The target is the ethanolamine utilization protein EutQ from Pseudomonadota.

Target sequence: MSVVVHFKSSDRVFEPYGESSDKASISRLVGPGLSKSMGAGVARFDGCSIAWTVLYDELIVTLEGTFRLRVGDAVHECAPGDVLWIPAHTPLHYEGDGATVFYALSPVDWRQRAERADNG

Starting antibody Fv, numbered sequentially along each chain: VH: QVQLVQSGAEVKKPGSSVKVSCKASGGSFSGLLIHWVRQAPGQGLEWMGIILTRIGRTYYNQRFKGRVTITADESTSTAYMELSSLRSEDTAVYYCARLVDPYEREDYEDVWGQGTLVTVSS VL: DIVMTQTPLSLSVTPGQPASISCRSSQSLFHFHVGNALHWYLQKPGQSPQLLIYEVSKRYSGVPDRFSGSGSGTDFTLKISRVEAEDVGVYYCMQDLLTPVTFGQGTKLEIK

The two are predicted to dock like this:
Amino acid sequence: MSVVVHFKSSDRVFEPYGESSDKASISRLVGPGLSKSMGAGVARFDGCSIAWTVLYDELIVTLEGTFRLRVGDAVHECAPGDVLWIPAHTPLHYEGDGATVFYALSPVDWRQRAERADNG
Amino acid sequence: QVQLVQSGAEVKKPGSSVKVSCKASGGSFSGLLIHWVRQAPGQGLEWMGIILTRIGRTYYNQRFKGRVTITADESTSTAYMELSSLRSEDTAVYYCARLVDPYEREDYEDVWGQGTLVTVSS
Amino acid sequence: DIVMTQTPLSLSVTPGQPASISCRSSQSLFHFHVGNALHWYLQKPGQSPQLLIYEVSKRYSGVPDRFSGSGSGTDFTLKISRVEAEDVGVYYCMQDLLTPVTFGQGTKLEIK
């Protein structure tokens, strides 16, 4: 049964993110246990460059500091209030200077969809 | 705390089907990601599939293509795995499991059922 | 499929001595929204698998501190600083980054 969930910023807990524990952290809010379609959370980046190719569409809103998205030779430098839309299959680097971002993505079950040949 | 209790051992003939149940109790079942994993005698662990109850979708290991069906009944907090066209190679212990999930931070529970031995012999 | 390769497949250890088990994945298990999707399980004789270490290095509740995990990318290690009799069983690494979820072949640990 789906209900409205209020994620208060005062309750937010950030977890260190892999081996970049002092430079990146994440607070995962919405996942497949809660939503049928979207994932969402808040992340922080400070002096790191995290390479990845997204397997989902993603929206990122910069809340604090400077967020940067590197796509090949292009760099998208974002101030608070800026929004990026990132289509699936974009190879990129997430970077930042004291950055806090909100992200939303779809589909929420992207991990299960990666091998589509056998998915009923 | 959540417990997963599975149905009892079964002896089946080749070509038949088996349906194993996995009942959750002592906690929340809503939004659970229920995995099924099997282990042949003396062998390693083999993932069979997952049901995402919130989404209402099921994903299967391609090695079992067409033979496995995973379902859930939220009203009884029970998941099911049905394996059809049984062969002697399907003799194994079958587990249901709720694995640690990054999005269930306050409920970082890794819970396995006790296992269900299915023996396929002629 | 992401292939998980464990070494050694069998390990015989004198009580009180250290043990080390390696796991290699066929692709990186690190992901921005998920973290490090590499986990270690122990299956004691006659029991269901039990989680020891999740996300490479995080000890699961109730797991003794003699168990530690490390690694990154595709190469991961489980260490037992001082093996005890209760540590006997089969150790599996597991990835859940992408389906199908895959396990290593297992490492059987015995006391000699």

All structures and effects on binding come from computational prediction, and none is measured.

In round 1, VH I55->V with VL T99->A is predicted to be favorable for binding. The shorter V55 keeps its contact with target K36 and rests against P32 in place of D109. VL A99 gives up a hydrogen bond to the target Q112 backbone but retains the packing on Q112 and the main-chain bond to R111, which suggests that the threonine hydroxyl is dispensable. Both substitutions are carried forward, and neither can be credited alone.

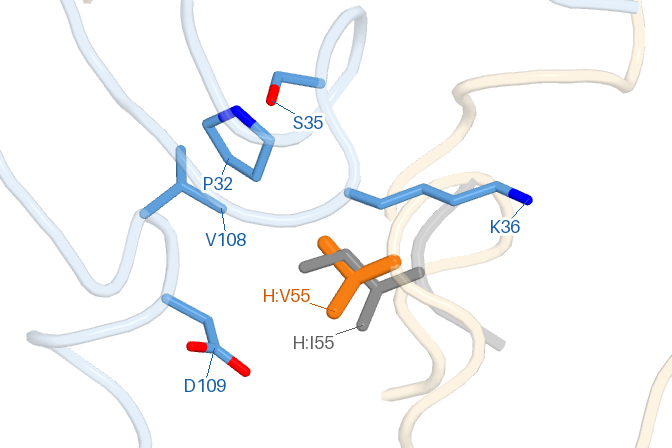
VH I55->V near target P32, K36 and D109, with the old side chain gray, the new one orange and target residues blue. In every panel, a dashed line is a polar contact in that particular model; the discussion ignores those that don't recur across predictions.

Round 2 combines VH Y59->L with VL H33->Y, and predicted affinity falls sharply. In the best design so far, VH Y59 hydrogen-bonds to target D109 and R113, and VL H33 to target Y56 and E58. The variant cannot be placed reliably on the target, so its contacts are unknown. Leucine lacks a hydroxyl and tyrosine is bulkier than histidine, so either could disturb these polar contacts.

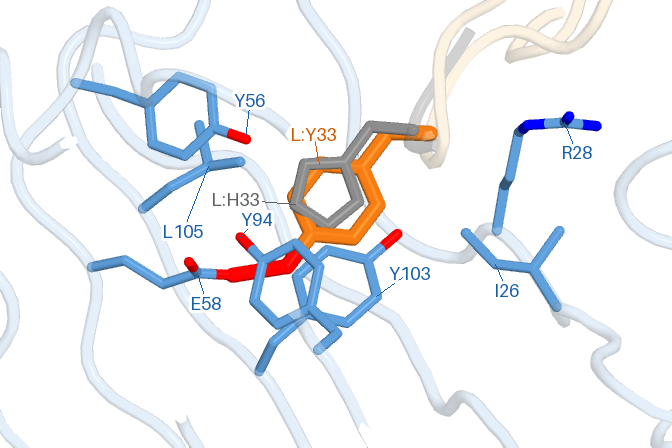
VL H33->Y among target R28, Y56, E58 and Y94.

Swapped into the best design so far in round 3, VL F30->Y and VL L97->Y do not appreciably alter predicted binding. Y30 adds a hydrogen bond to the target G18 backbone but loses the packing on Y17. Where L97 only grazes target R111, Y97 bonds to it through the main chain and lies against W110, and VL D96 gains a salt bridge to R111. The added contacts bring no evident benefit, and the pair is not kept.

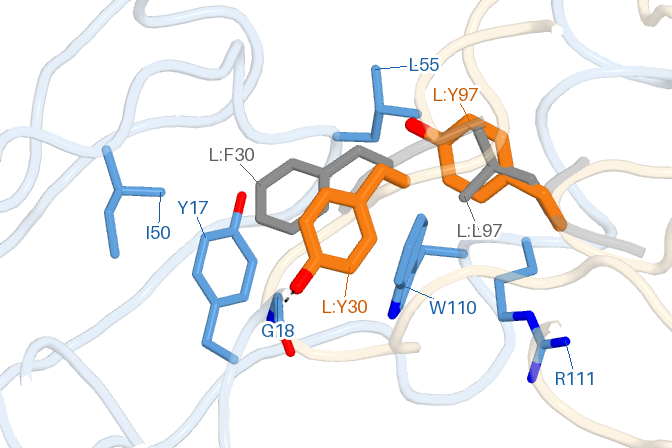
VL F30->Y and VL L97->Y with target Y17, G18, W110 and R111.

The round 4 variant, VH Y103->L with VH E104->H, is modelled as strongly affinity-lowering. VH Y103 originally covers target R28, V30 and G31 and hydrogen-bonds to the target's own Y103. In the variant the binder shifts, bringing L103 against target D109 and Q112, while H104 has no stable partner. Because VH E104 only brushes target G33, loss of the aromatic anchor is the likelier cause, although the round does not separate the two.

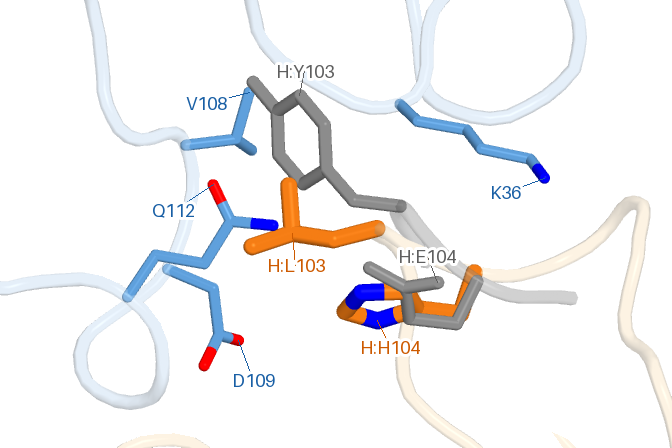
VH Y103->L and VH E104->H near target K36, D109 and Q112, with the old binder overlaid on the new pose.

In round 5, VL F32->E greatly weakens computed affinity for the target. The phenylalanine sits in a hydrophobic pocket lined by target Y17, I26, A43 and F45, and the glutamate variant yields no dependable binding mode. The probable reason is that a carboxylate is costly to strip of water and cannot replace the ring's nonpolar packing. F32 stays.

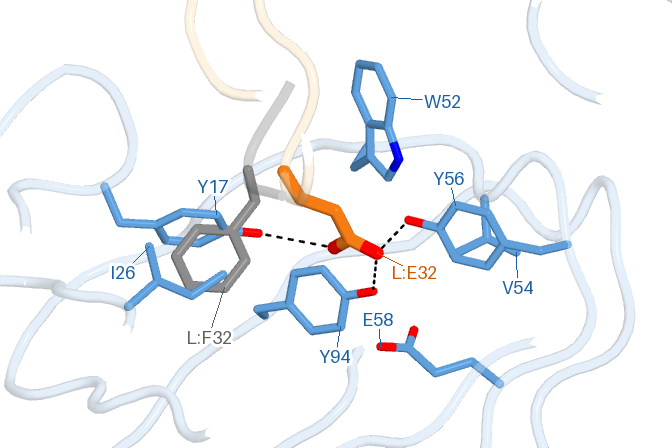
VL F32->E with target Y17, I26, W52 and Y94.

With VL H31->D applied in round 6, binding is predicted to be enhanced. Both residues nestle against target W52, Y56 and W110, but histidine hydrogen-bonds only to W52, whereas aspartate also engages Y56. A compact acceptor plausibly suits a site that offers both an indole NH and a phenolic hydroxyl. Although a backbone bond from VL D96 to target R111 disappears, D31 joins the best design so far.

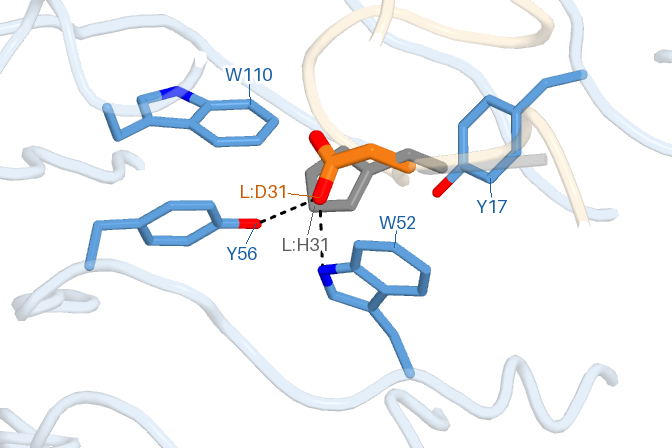
VL H31->D beside target W52, Y56 and W110.

In round 7, VH Y59->V with VL G35->Y is predicted to be highly unfavorable. Valine touches only target Q112, losing the tyrosine's hydrogen bond to D109 and its packing on D109 and R113. VL Y35, like the glycine, scarcely reaches target R28, and nearby VL D31 loses its bonds to target W52 and Y56. Both the shortened VH side chain and a disturbed CDR-L1 loop may contribute.

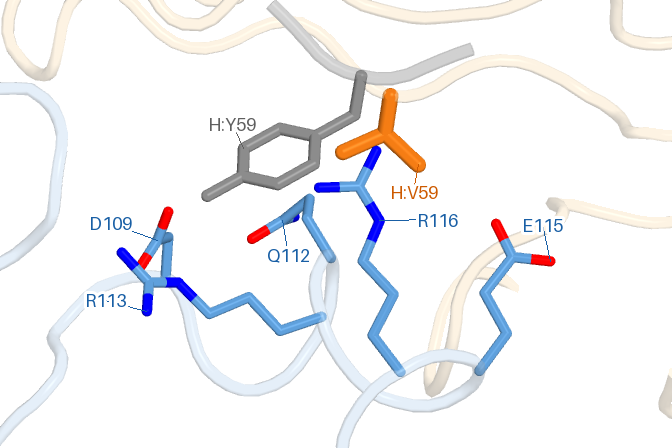
VH Y59->V near target D109, Q112 and R113.

Round 8 introduces VH Y108->K, and predicted affinity stays essentially flat. Neither residue makes a lasting contact with the target. Elsewhere, VH I50 gains packing on target Q112 and VH R105 loses its salt bridge to target E15, with no evident net effect. The substitution is not carried forward.

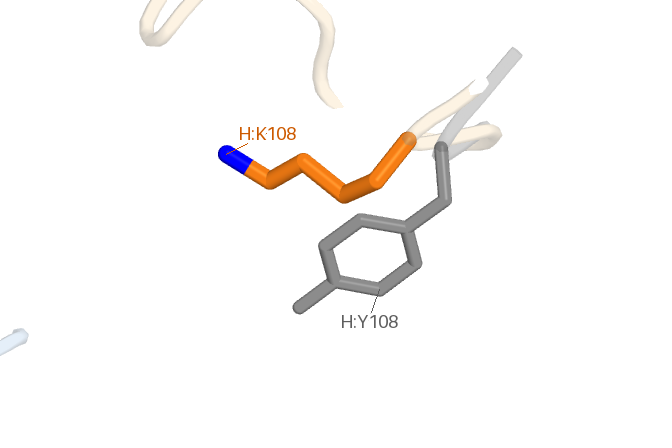
VH Y108->K, with no target residue close enough to be drawn.

Placed in the best design so far in round 9, VL V101->Y impairs modelled binding. The valine has no steady partner on the target, whereas tyrosine reaches Q112 with a hydrogen bond. Other contacts also appear, including a salt bridge from VL E55 to target R28. These gains do not explain the decline, and the valine is retained.

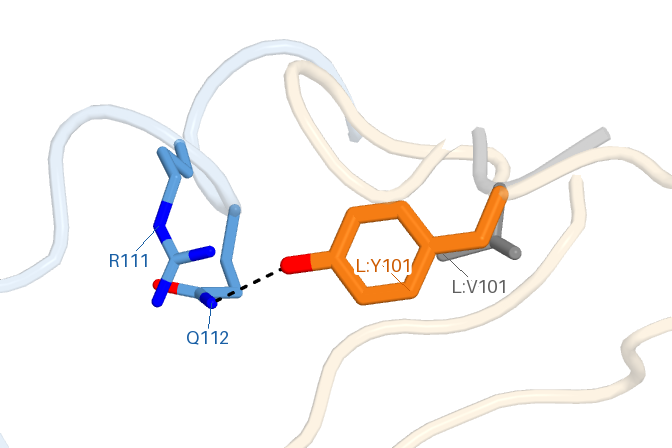
VL V101->Y beside target R111 and Q112.

The round 10 variant, VH L33->F with VL V34->D, is computed to be markedly affinity-lowering. F33 extends the leucine's contact with target P32 to G33. D34 exchanges the valine's packing on target W110 and R111 for salt bridges to R28 and R111, while VH D101 loses its own bridge to R111. The new charge may compete for an arginine that is already paired while sacrificing nonpolar contact, although the VH substitution could share the blame.

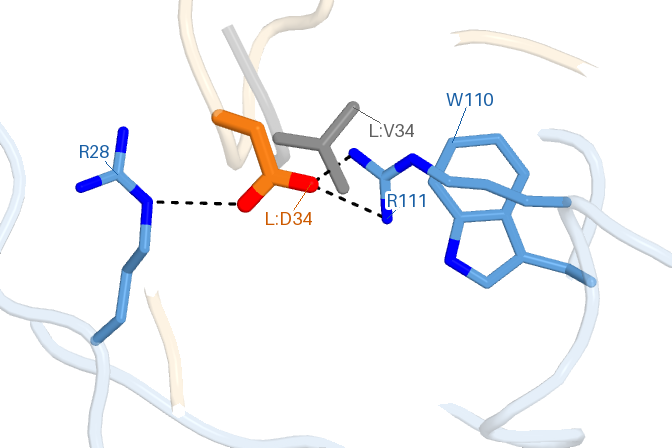
VL V34->D among target R28, W110 and R111.

In round 11, VH L52->Y with VH V100->Y improves predicted affinity for the target. L52 merely leans on target Q112, whereas Y52 hydrogen-bonds to it and lays its ring on P32 and G33. The neighboring contacts rearrange: VH V55 reaches target L34 and VH R57 bonds to the K36 backbone, while VH R54 releases target S2 and G33. VH position 100 has no stable target contact before or after, so Y52 is the more plausible contributor, though it is not tested alone. Both substitutions are carried forward.

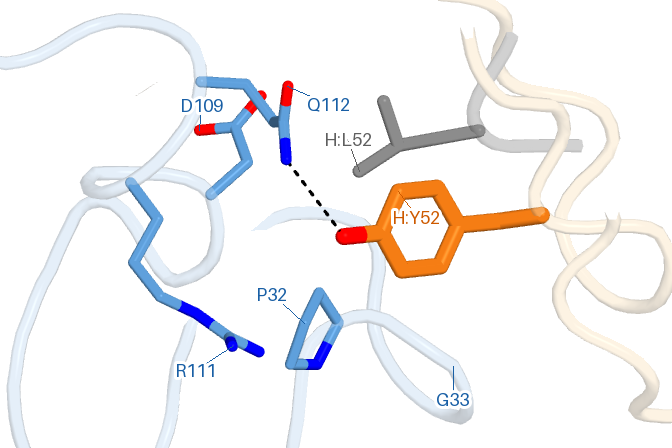
VH L52->Y with target P32, G33 and Q112.

With VH Y103->D and VL H33->M applied in round 12, binding is expected to be greatly reduced. D103 forms a salt bridge to target R111 but abandons R28, V30 and G31. M33 still fits against target Y56, Y103 and L105, yet lacks the histidine's hydrogen bonds to Y56 and E58. The new ion pair apparently cannot make up for the lost aromatic packing and polar bonds, whose separate costs are unresolved.

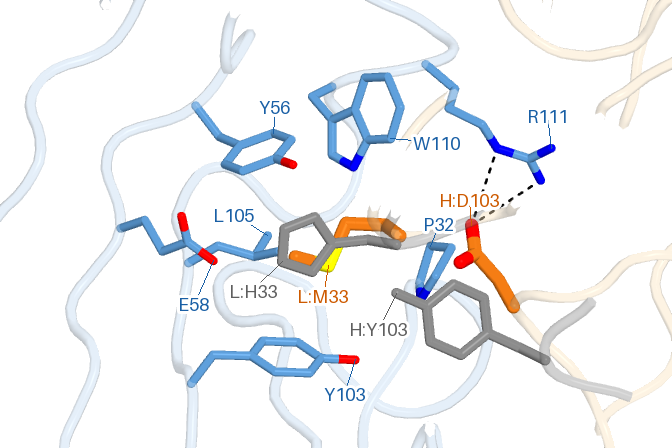
VL H33->M and VH Y103->D with target P32, Y56, E58 and R111.

Round 13 tests VL V101->Y on the updated design, and predicted affinity is about level. Tyrosine again supplies a hydrogen bond to target Q112 that valine cannot make. VL D96 gains bonds to target R111, while VL F32 loses touch with target A24. The difference from round 9 suggests that the effect depends on the surrounding sequence. The substitution is not adopted.

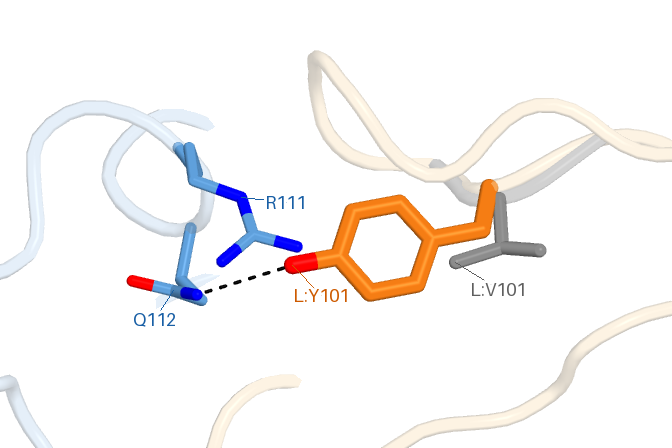
VL V101->Y near target R111 and Q112.

Introduced into the best design so far in round 14, VH R105->I and VL V56->I make little difference to computed binding. Isoleucine removes the arginine's salt bridge to target E15 and leaves only a glancing contact, while VL position 56 has no steady contact in either form. The bridge therefore seems to contribute little, as is common for ion pairs that compete with water. Neither substitution is kept.

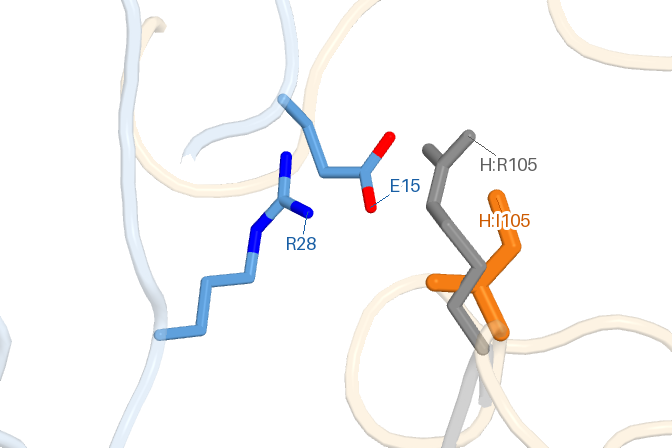
VH R105->I near target E15 and R28.

The round 15 variant, VL H33->Y alone, is predicted to be affinity-lowering. Tyrosine keeps a hydrogen bond to target E58 and adds one to Y94, but loses the bond to Y56 and the packing on W52. VL D31 and F32 also lose packing on target W52 and A24, respectively. Together with the methionine variant, this suggests that the site favors both the size and the bonding pattern of histidine.

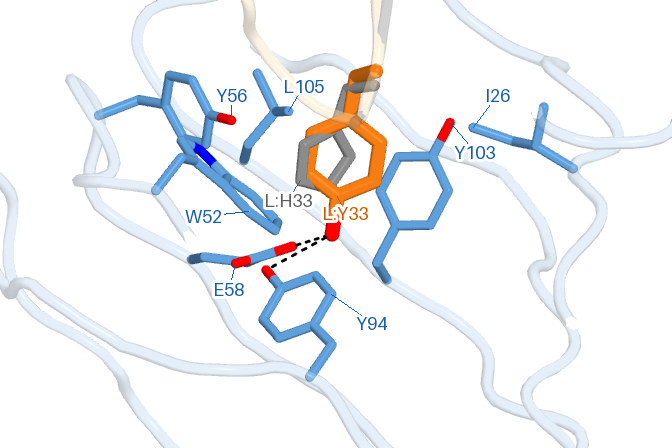
VL H33->Y among target W52, Y56, E58 and Y94.

In round 16, VH Y108->K with VL V101->Y leaves modelled affinity roughly as it is. Neither original residue holds a target contact, whereas K108 now forms a salt bridge to target E15 and Y101 hydrogen-bonds to target Q112. As in earlier rounds, the E15 pairing and this Q112 bond appear to add little, and the pair is set aside.

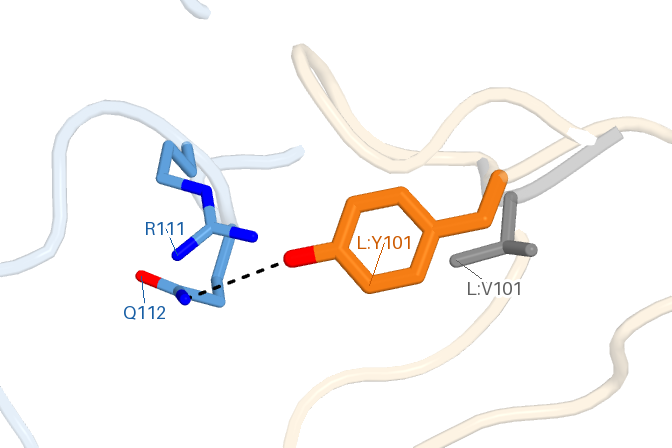
VL V101->Y with target R111 and Q112.

The best design overall carries VH L52->Y, I55->V and V100->Y together with VL H31->D and T99->A. It is predicted to bind far better than the starting design, and its interface is modelled with confidence.

Final sequence: VH: QVQLVQSGAEVKKPGSSVKVSCKASGGSFSGLLIHWVRQAPGQGLEWMGIIYTRVGRTYYNQRFKGRVTITADESTSTAYMELSSLRSEDTAVYYCARLYDPYEREDYEDVWGQGTLVTVSS VL: DIVMTQTPLSLSVTPGQPASISCRSSQSLFDFHVGNALHWYLQKPGQSPQLLIYEVSKRYSGVPDRFSGSGSGTDFTLKISRVEAEDVGVYYCMQDLLAPVTFGQGTKLEIK

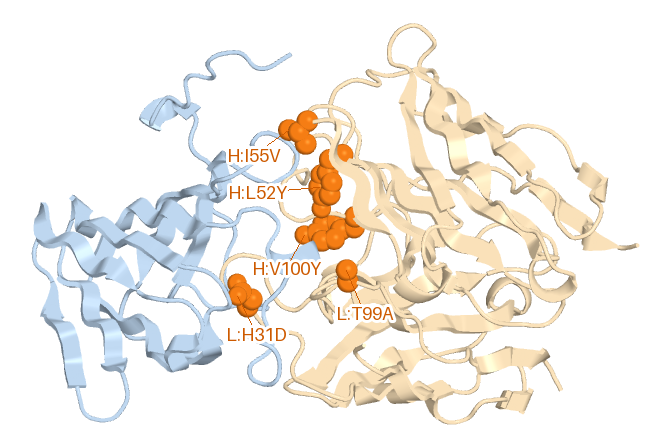
The whole final complex, with the target pale blue, the binder pale orange and side chains that differ from the start as orange spheres.

The predictions favor a binder that fills the aromatic-rich cavity of EutQ with CDR-L1. They call for a small acceptor such as aspartate at VL 31 for target W52 and Y56, a hydrophobic ring at VL 32 for the pocket around target Y17, I26 and F45, and histidine at VL 33 for target Y56 and E58. Paired substitutions suggest, less directly, a nonpolar residue at VL 34 against target W110 and glycine at VL 35. At VL 99, where the backbone bonds to target R111, alanine suffices.

On VH, where the evidence for these positions also comes from pairs, the predictions favor tyrosines that combine packing with polar contacts or broad coverage: Y52 on target P32, G33 and Q112, Y59 on target D109, and Y103 across target R28 and V30 to P32. The preferred design also has a compact valine at VH 55 and keeps the salt bridge from VH D101 to target R111.

The predictions disfavor acidic residues at the hydrophobic positions of CDR-L1, a larger ring at VL 33, and smaller replacements for VH Y59 or Y103. Salt bridges to target E15 and a hydrogen bond from VL 101 bring no predicted gain, so a close chemical fit at the central positions appears to matter more than additional contacts.